Editing a nanobody against a PhnB-like domain-containing protein

The surface this nanobody covers on its target, a PhnB-like domain-containing protein, spans several beta strands, a short helix bearing two phenylalanines, and the loops nearby. It offers a mix of greasy side chains, polar groups and exposed backbone.

Target sequence: MPVTLNPYLNFRGTAREALEFYHAIFGGTLNISTFADFQASESPADADLVMHGQIDGADGLTIMAADVPAHMEYHGISGVSVSISGDDDAVIRGYWNGLSDGATVLQPLEVAPWGDAFGMLLDRFGASWLVNISGTAA

Starting nanobody: QVQLVESGGGLVQPGGSLRLSCAASRSLSSFAALGWYRQAPGKERESVASHFVLGFSYYADSVKGRFTISRDNAKNTVYLQMNSLKPEDTAVYYCTTMDMRTLVQSWGQGTQVTVSS

Predicted complex (target, then binder):
């Protein structure tokens, strides 16, 4: 099996909602297991938290996520962005439009000085995204 | 399909120690969760100790401070160190894993631990 690389996003109680949101945008298969499914919850409040969840999209579009249990420190998602790059304008704009729902747009998706379309946003779950579409300079 | 093979069970006196091993047929990094369950006669199978991909562990209240889950990635082996054993710890102990991609849970065949004087 080839080596793969994908984001693993940590949330404080919103991992299911985030995964469902991303699944509606990227498609593919969504699988979720809770701490209760593994009989490993410290309290009833942790039971329904996501122990591990995964979206398996086509062509390596994989996102993993989990909830940090209530007793552990959580500092949000910071210092990291998930980057989407490619030359399929319609597909990538579809992803951008989906991610933009409820987001803080930091840089609108538009042609940048280097000729590609580029955008930056912070989604409604606190994850940061960069989007680049090659070949728009023409 | 993952194969899980437990070893290290046996008969031990109260207060004694045992170390269980579980050899996996795949890299341990391919699992979202690794764990040990046990089933005593006439009781439901219960989670004893688990280690999750995010790096934290769970222990049942009845074993906290006495049992430790650990792993050796080079050997694809999960361990359960059991100290201060009590007659109530008598059970068949099962190794379990959950595949990171499919979330399918796999089980070993179990190893008997008997704590008796």
């Amino acid at each position: 099996m080839p080596v793969t690389l994908n984001p693993y996003l940590n949330f404080r109680g919103t991992a299911r909602e985030a995964l469902e949101f991303y699944h509606a945008i990227f498609g593919g298969t969504l699988n979720i297991s809770t701490f209760a499914d593994f009989q490993a919850s410290e309290s009833p409040a942790d039971a329904d938290l996501v122990m591990h969840g995964q979206i398996d999209g086509a062509d390596g579009l994989t996102i993993m996520a989990a909830d940090v249990p209530a007793h552990m420190e959580y500092h949000g998602i910071s210092g990291v962005s998930v980057s989407i790059s490619g030359d399929d304008d319609a597909v990538i704009r579809g992803y951008w439009n989906g991610l933009s729902d409820g987001a803080t747009v930091l840089q609108p998706l538009e042609v940048a000085p280097w000729g590609d379309a580029f955008g930056m946003l912070l989604d409604r779950f606190g994850a940061s995204w960069l989007v680049n579409i090659s070949g728009t300079a023409a | 399909q993952v194969q899980l093979v437990e070893s290290g069970g046996g008969l031990v006196q109260p207060g004694g120690s045992l170390r269980l091993s579980c050899a996996a047929s795949r890299s341990l990094s391919s699992f979202a969760a690794l764990g040990w369950y046990r089933q005593a006669p006439g009781k439901e199978r219960e989670s004893v100790a688990s280690h999750f991909v995010l790096g934290f562990s769970y222990y049942a209240d009845s074993v906290k401070g006495r049992f430790t889950i650990s792993r050796d990635n080079a050997k694809n082996t999960v361990y359960l160190q059991m100290n201060s054993l009590k007659p109530e710890d008598t059970a068949v102990y099962y190794c379990t894993t959950m595949d990171m991609r499919t979330l399918v849970q796999s089980w070993g065949q179990g190893t008997q631990v008997t704590v008796s004087s």

Residues are numbered sequentially along each chain, not by an antibody scheme. All structures and binding effects here are computed predictions, and it would take experiments to confirm them.

At the start, the binder's CDR2 reaches the target's helix, loops and part of the sheet, while CDR3 lies across the strands around target H52. Framework residues meet target F38, Q39 and E42. Each step edits the baseline, meaning the best design so far.

The first step is S50G in CDR2, and the variant's predicted affinity stays about level with the baseline. Serine rests against target F38 in the helix, whereas glycine finds no steady partner, and the salt bridge from binder K64 to target E42 also disappears. Neither contact seems essential here. The baseline keeps S50.

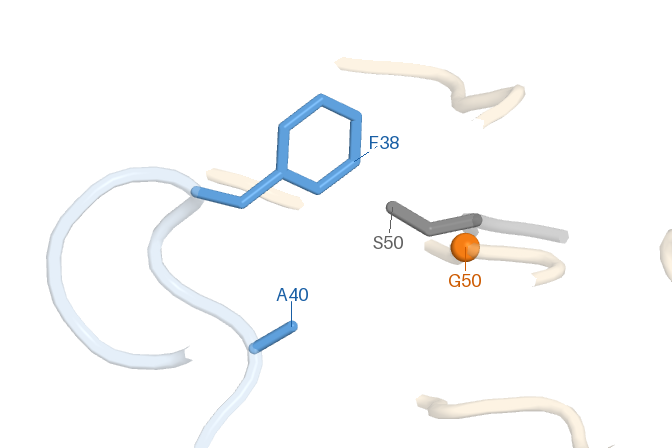
S50G near target F38 and A40, with the old side chain in gray, the new one in orange and target residues in blue. These views use one predicted model apiece and draw its polar contacts as dashes; the text follows the consensus of the predictions, so the two can differ.

With M100L and R101Q in place in CDR3, the binder is predicted to match the baseline. Leucine keeps methionine's contact and backbone hydrogen bond with target H52 but loses target M64. Arginine leans on target Q54, while glutamine only brushes that area, and binder T96 loses touch with target F38. Neither edit is carried forward.

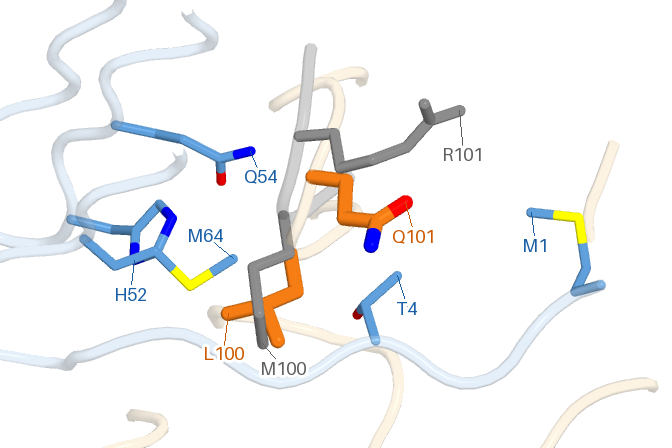
M100L and R101Q with target M1, T4, H52, Q54 and M64.

When introduced into this binder, R101S improves predicted binding. The arginine lies against target Q54 on a strand, and the serine merely grazes Q54 and target N31. No added contact explains the gain, though a long, charged side chain may cost more to hold here than it returns. R101S joins the baseline.

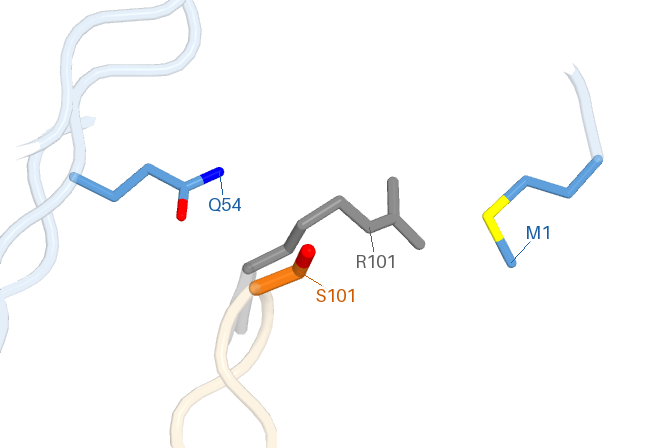
R101S with target M1 and Q54.

Next come Y58F and Y59D in CDR2, and the computed verdict is neutral. Phenylalanine covers target loop residues A40 and S41 as tyrosine does, and also reaches target E42. Position 59 hardly meets E42 with either side chain, which may be why the added negative charge is tolerated. Both tyrosines stay.

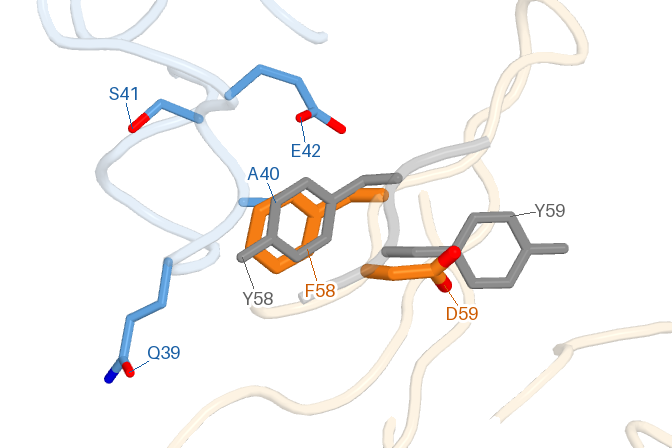
Y58F and Y59D beside target Q39, A40, S41 and E42.

Per the model, F56Y probably leaves recognition of the target intact. Either ring at this CDR2 position sits against target F35 in the helix and P69 and M72 in a loop. The extra hydroxyl gains no hydrogen bond to the target, and the baseline is unchanged.

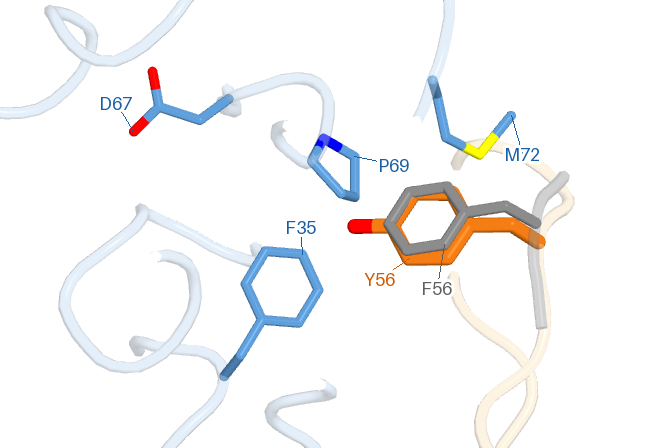
F56Y among target F35, D67, P69 and M72.

The predicted affinity of the V53T and L54K variant sinks below the baseline. These CDR2 residues face the target's strands, with valine on Y8 and leucine on Y8, N10 and A66. Threonine makes no lasting contact, and lysine offers only a hydrogen bond to target N10. That looks like a poor trade for hydrophobic packing, although the effects of the two edits cannot be separated. Both are dropped.

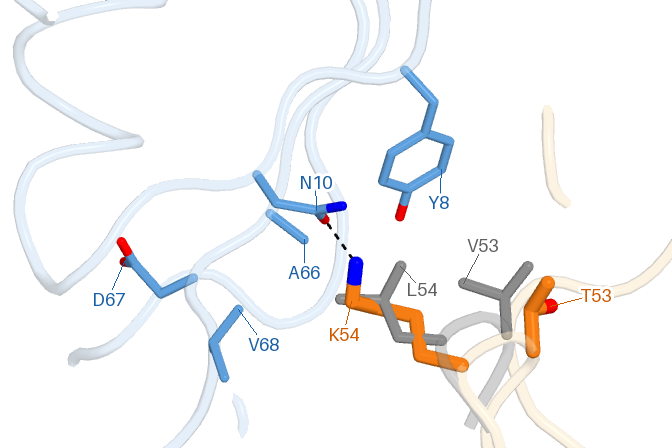
V53T and L54K with target Y8, N10, A66, D67 and V68.

With M100L in place as the only new edit, the binder is expected to underperform the baseline. Both side chains touch target H52 and M64, and the backbone hydrogen bond to H52 survives, so the contacts do not explain the loss. Flexible methionine may fit better than branched leucine, a cost that replacing R101 could have masked in the earlier pair. M100 stays.

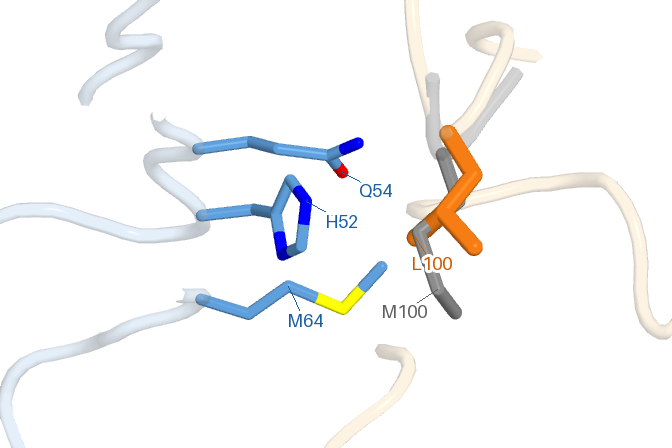
M100L with target H52, Q54 and M64.

Introducing L103N in CDR3 has essentially no effect on predicted binding. Leucine lies along target strand residues N31, I32 and S33. Asparagine still touches N31 and forms hydrogen bonds to S33 and the backbone of I32, while binder F52 loses contact with target F38. The polar bonds plausibly offset the lost packing, and the edit is not kept.

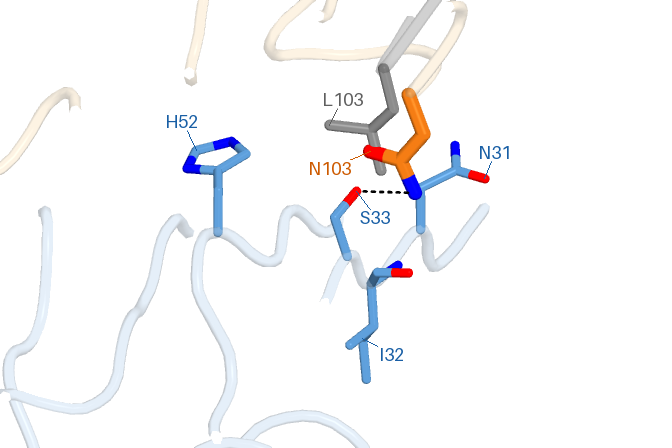
L103N with target N31, I32, S33 and H52.

For L34V in CDR1, the computed verdict is neutral. Leucine and valine both make only glancing contact with target F38, so shortening the side chain changes little at the interface. The baseline retains L34.

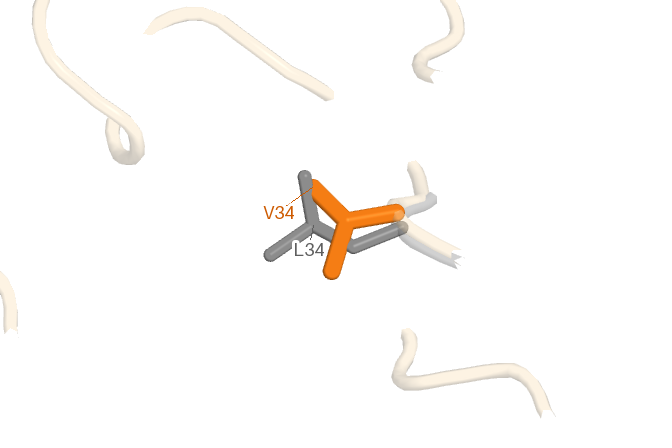
L34V, with no target residue close enough to be drawn.

According to the model, Y58S together with L103Y probably impairs recognition of the target. Serine gives up the ring's contact with target A40 and S41 for a hydrogen bond to target Q39, and binder K64 loses its salt bridge. Tyrosine at 103 keeps target N31, exchanges target I32 and S33 for H52 and Q54, and hydrogen bonds to target D56. Either edit could be responsible, and neither is adopted.

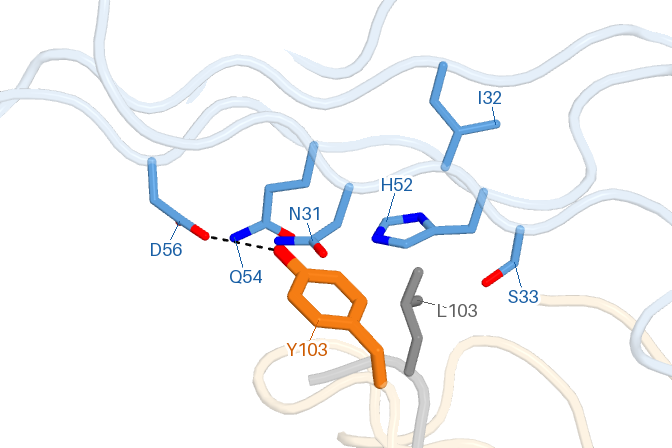
L103Y with target N31, I32, S33, H52, Q54 and D56.

The T97W variant's predicted affinity falls far below the baseline. This CDR3 threonine has no steady contact with the target, yet with tryptophan the binder can no longer be placed reliably. There are no new contacts to interpret, but the bulky ring may disrupt the nanobody's own packing at the base of the loop. T97 remains.

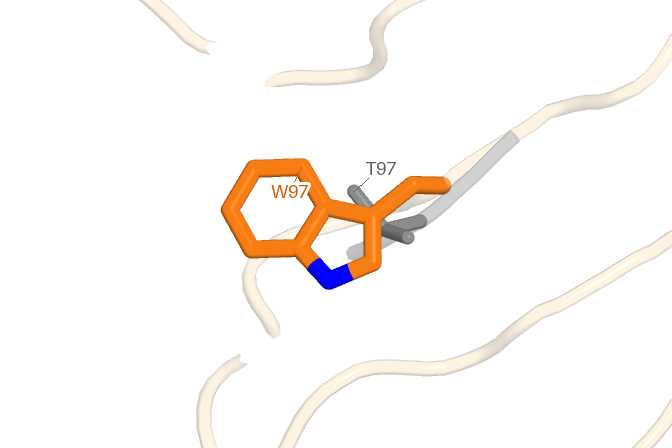
T97W, with no target residue near enough to show.

With V53K in place, the binder is predicted to underperform the baseline. Valine sits against the ring of target Y8, which lysine only skims, and neighboring binder L54 loses target A66. As with the earlier polar pair, the result suggests that this part of the sheet prefers nonpolar partners. V53 stays.

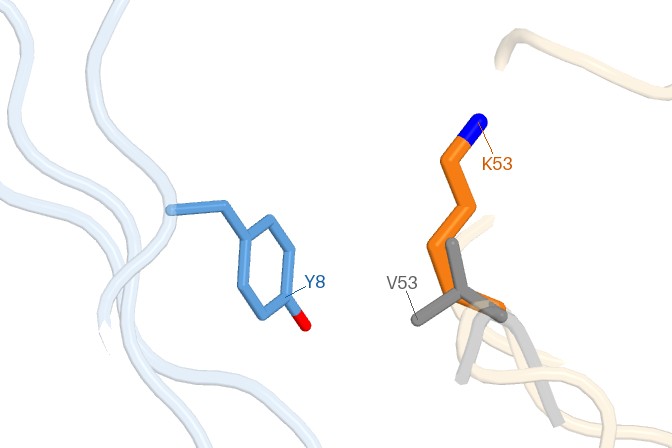
V53K beside target Y8.

When introduced into this binder, L103F greatly improves predicted binding. Phenylalanine preserves leucine's contacts with target N31, I32 and S33 and extends to H52, G53 and Q54, so one flat ring spans two strands. Elsewhere, binder Y58 takes over from binder S47 in hydrogen bonding to the backbone of target Q39, and binder S50 and T96 lose contact with target F38.

The wider coverage is the likely source of the gain. Asparagine engages only the first of these strands, and tyrosine, in its paired step, reaches the second but lets go of target I32 and S33. L103F enters the baseline alongside R101S.

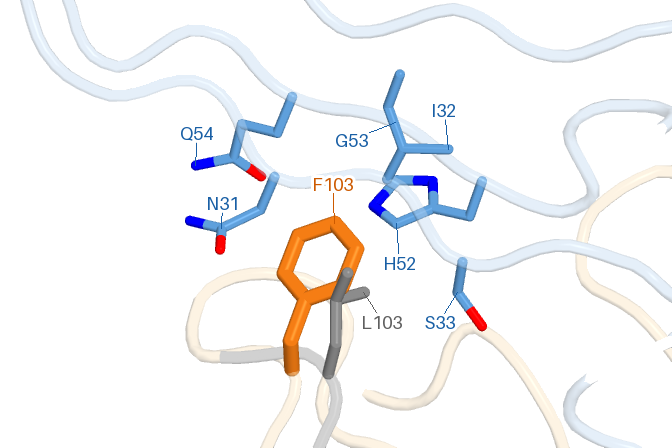
L103F with target N31, I32, S33, H52, G53 and Q54.

F56Y returns on this new baseline, and the computed verdict is neutral. Tyrosine again meets the same target residues as phenylalanine, F35, P69 and M72, with no target partner for its hydroxyl. The edit is set aside.

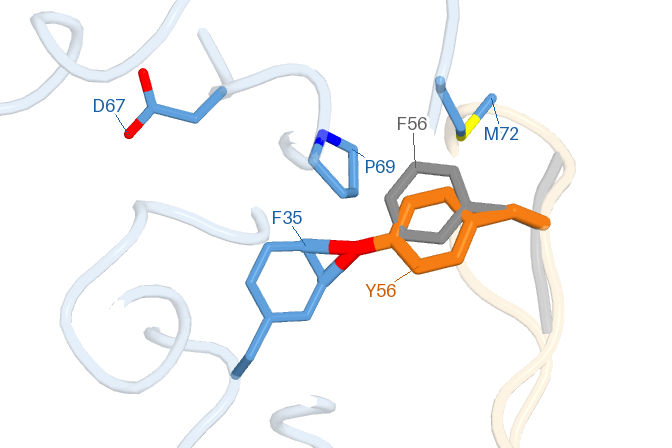
F56Y with target F35, D67, P69 and M72.

Per the model, S50F combined with F56Y probably enhances recognition of the target. Serine 50 has no stable contact in this baseline, while phenylalanine meets the ring of target F38. Tyrosine 56 keeps target F35, P69 and M72, adds H71 and E42, and now hydrogen bonds to E42.

The surroundings shift too. Binder A32 replaces binder A33 and M98 against target M51, binder Y37 gains packing with target F38 as binder Q105 loses it, and binder S47 regains its bond to the backbone of target Q39. Since F56Y alone is neutral, S50F appears necessary for the gain, but whether it would suffice without the tyrosine is untested. Both edits are carried forward.

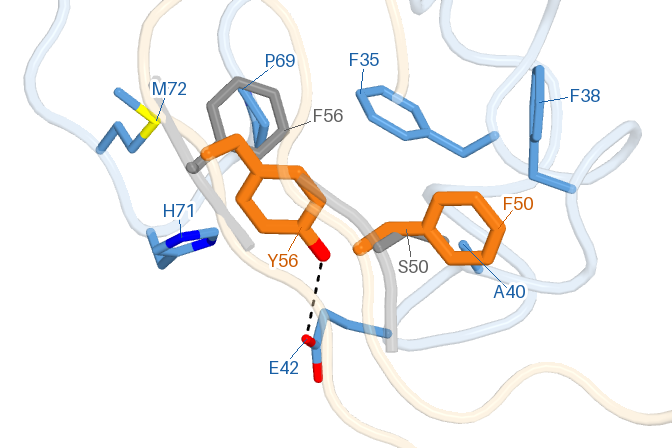
S50F and F56Y with target F35, F38, A40, E42, P69, H71 and M72.

The Q105S variant's affinity is expected to stay level with the baseline. By now this CDR3 glutamine only grazes target F38, so there is apparently little to lose when serine makes no steady contact. Q105 is retained.

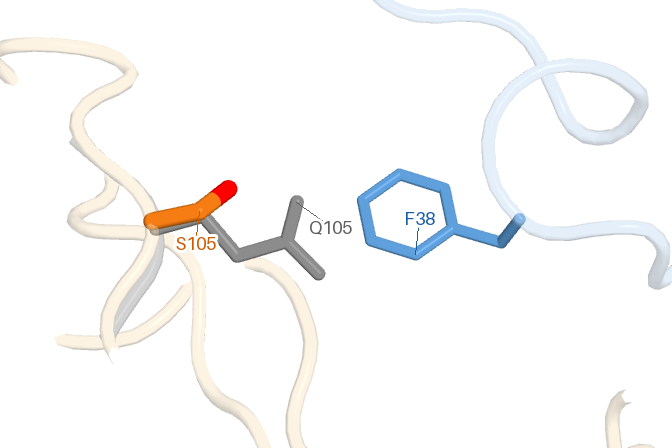
Q105S near target F38.

With F50L in place, the binder roughly matches the baseline in predicted binding. Leucine only brushes target F38 and A40, where phenylalanine sits firmly against F38, and binder Y37 loses its packing there too. This cautions against crediting the earlier gain to the ring contact alone, since another sizeable hydrophobic residue seems to serve about as well. The baseline keeps F50.

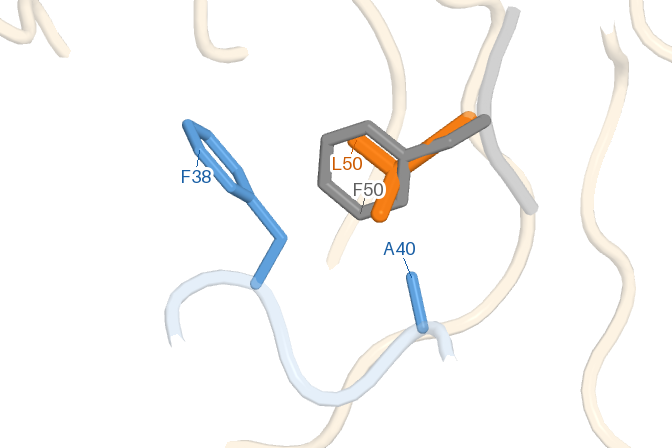
F50L with target F38 and A40.

Introduced together, A33W and M100N severely impair predicted binding. In the baseline, CDR1's small A33 fits against target F38, while binder M100 touches target H52 and M64 and bonds to H52 through its backbone. The variant yields no trustworthy arrangement of the complex. Tryptophan may crowd the helix and asparagine may forfeit hydrophobic contact, but the step cannot tell these apart. Both edits are discarded.

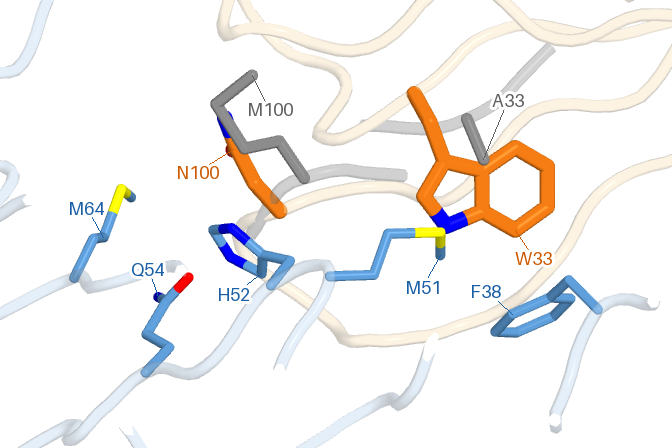
A33W and M100N with target F38, M51, H52, Q54 and M64.

The best design overall carries S50F, F56Y, R101S and L103F. It is predicted to bind far better than the starting nanobody, and its interface is modelled with confidence.

Final nanobody: QVQLVESGGGLVQPGGSLRLSCAASRSLSSFAALGWYRQAPGKERESVAFHFVLGYSYYADSVKGRFTISRDNAKNTVYLQMNSLKPEDTAVYYCTTMDMSTFVQSWGQGTQVTVSS

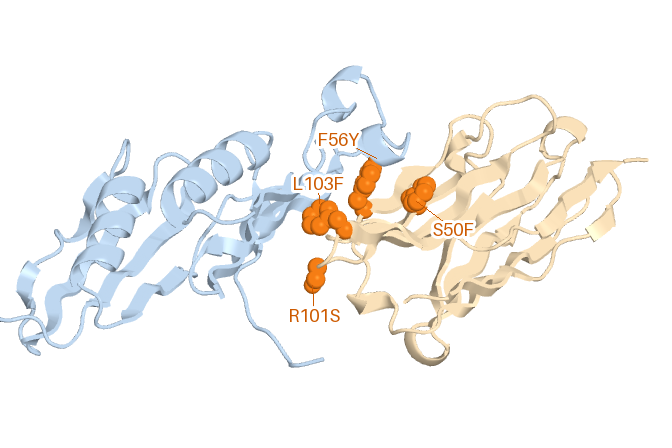
The whole final complex, with the target in pale blue, the binder in pale orange and the side chains that differ from the start as orange spheres.

On this target's strands, the predictions favor well-fitted hydrophobic side chains. The clearest preference is phenylalanine at binder position 103, bridging the target's N31 and H52 strands. Methionine is preferred to leucine at binder 100, against target H52 and M64, and small serine to arginine at 101, whose backbone bonds to target Q54 in the final design. Binder 53 and 54 fare best left nonpolar, facing target Y8, N10 and A66.

Around the target's helix and loops, the predictions favor phenylalanine or leucine at binder 50, near target F38, together with tyrosine at 56, which can reach target E42. Binder Y37, S47, F52, Y58 and K64 supply further contacts there, though none is edited in isolation. The changes to avoid are lysine at 53, tryptophan at 97 despite its lack of steady target contact as threonine, and the pairs V53T with L54K, Y58S with L103Y, and especially A33W with M100N.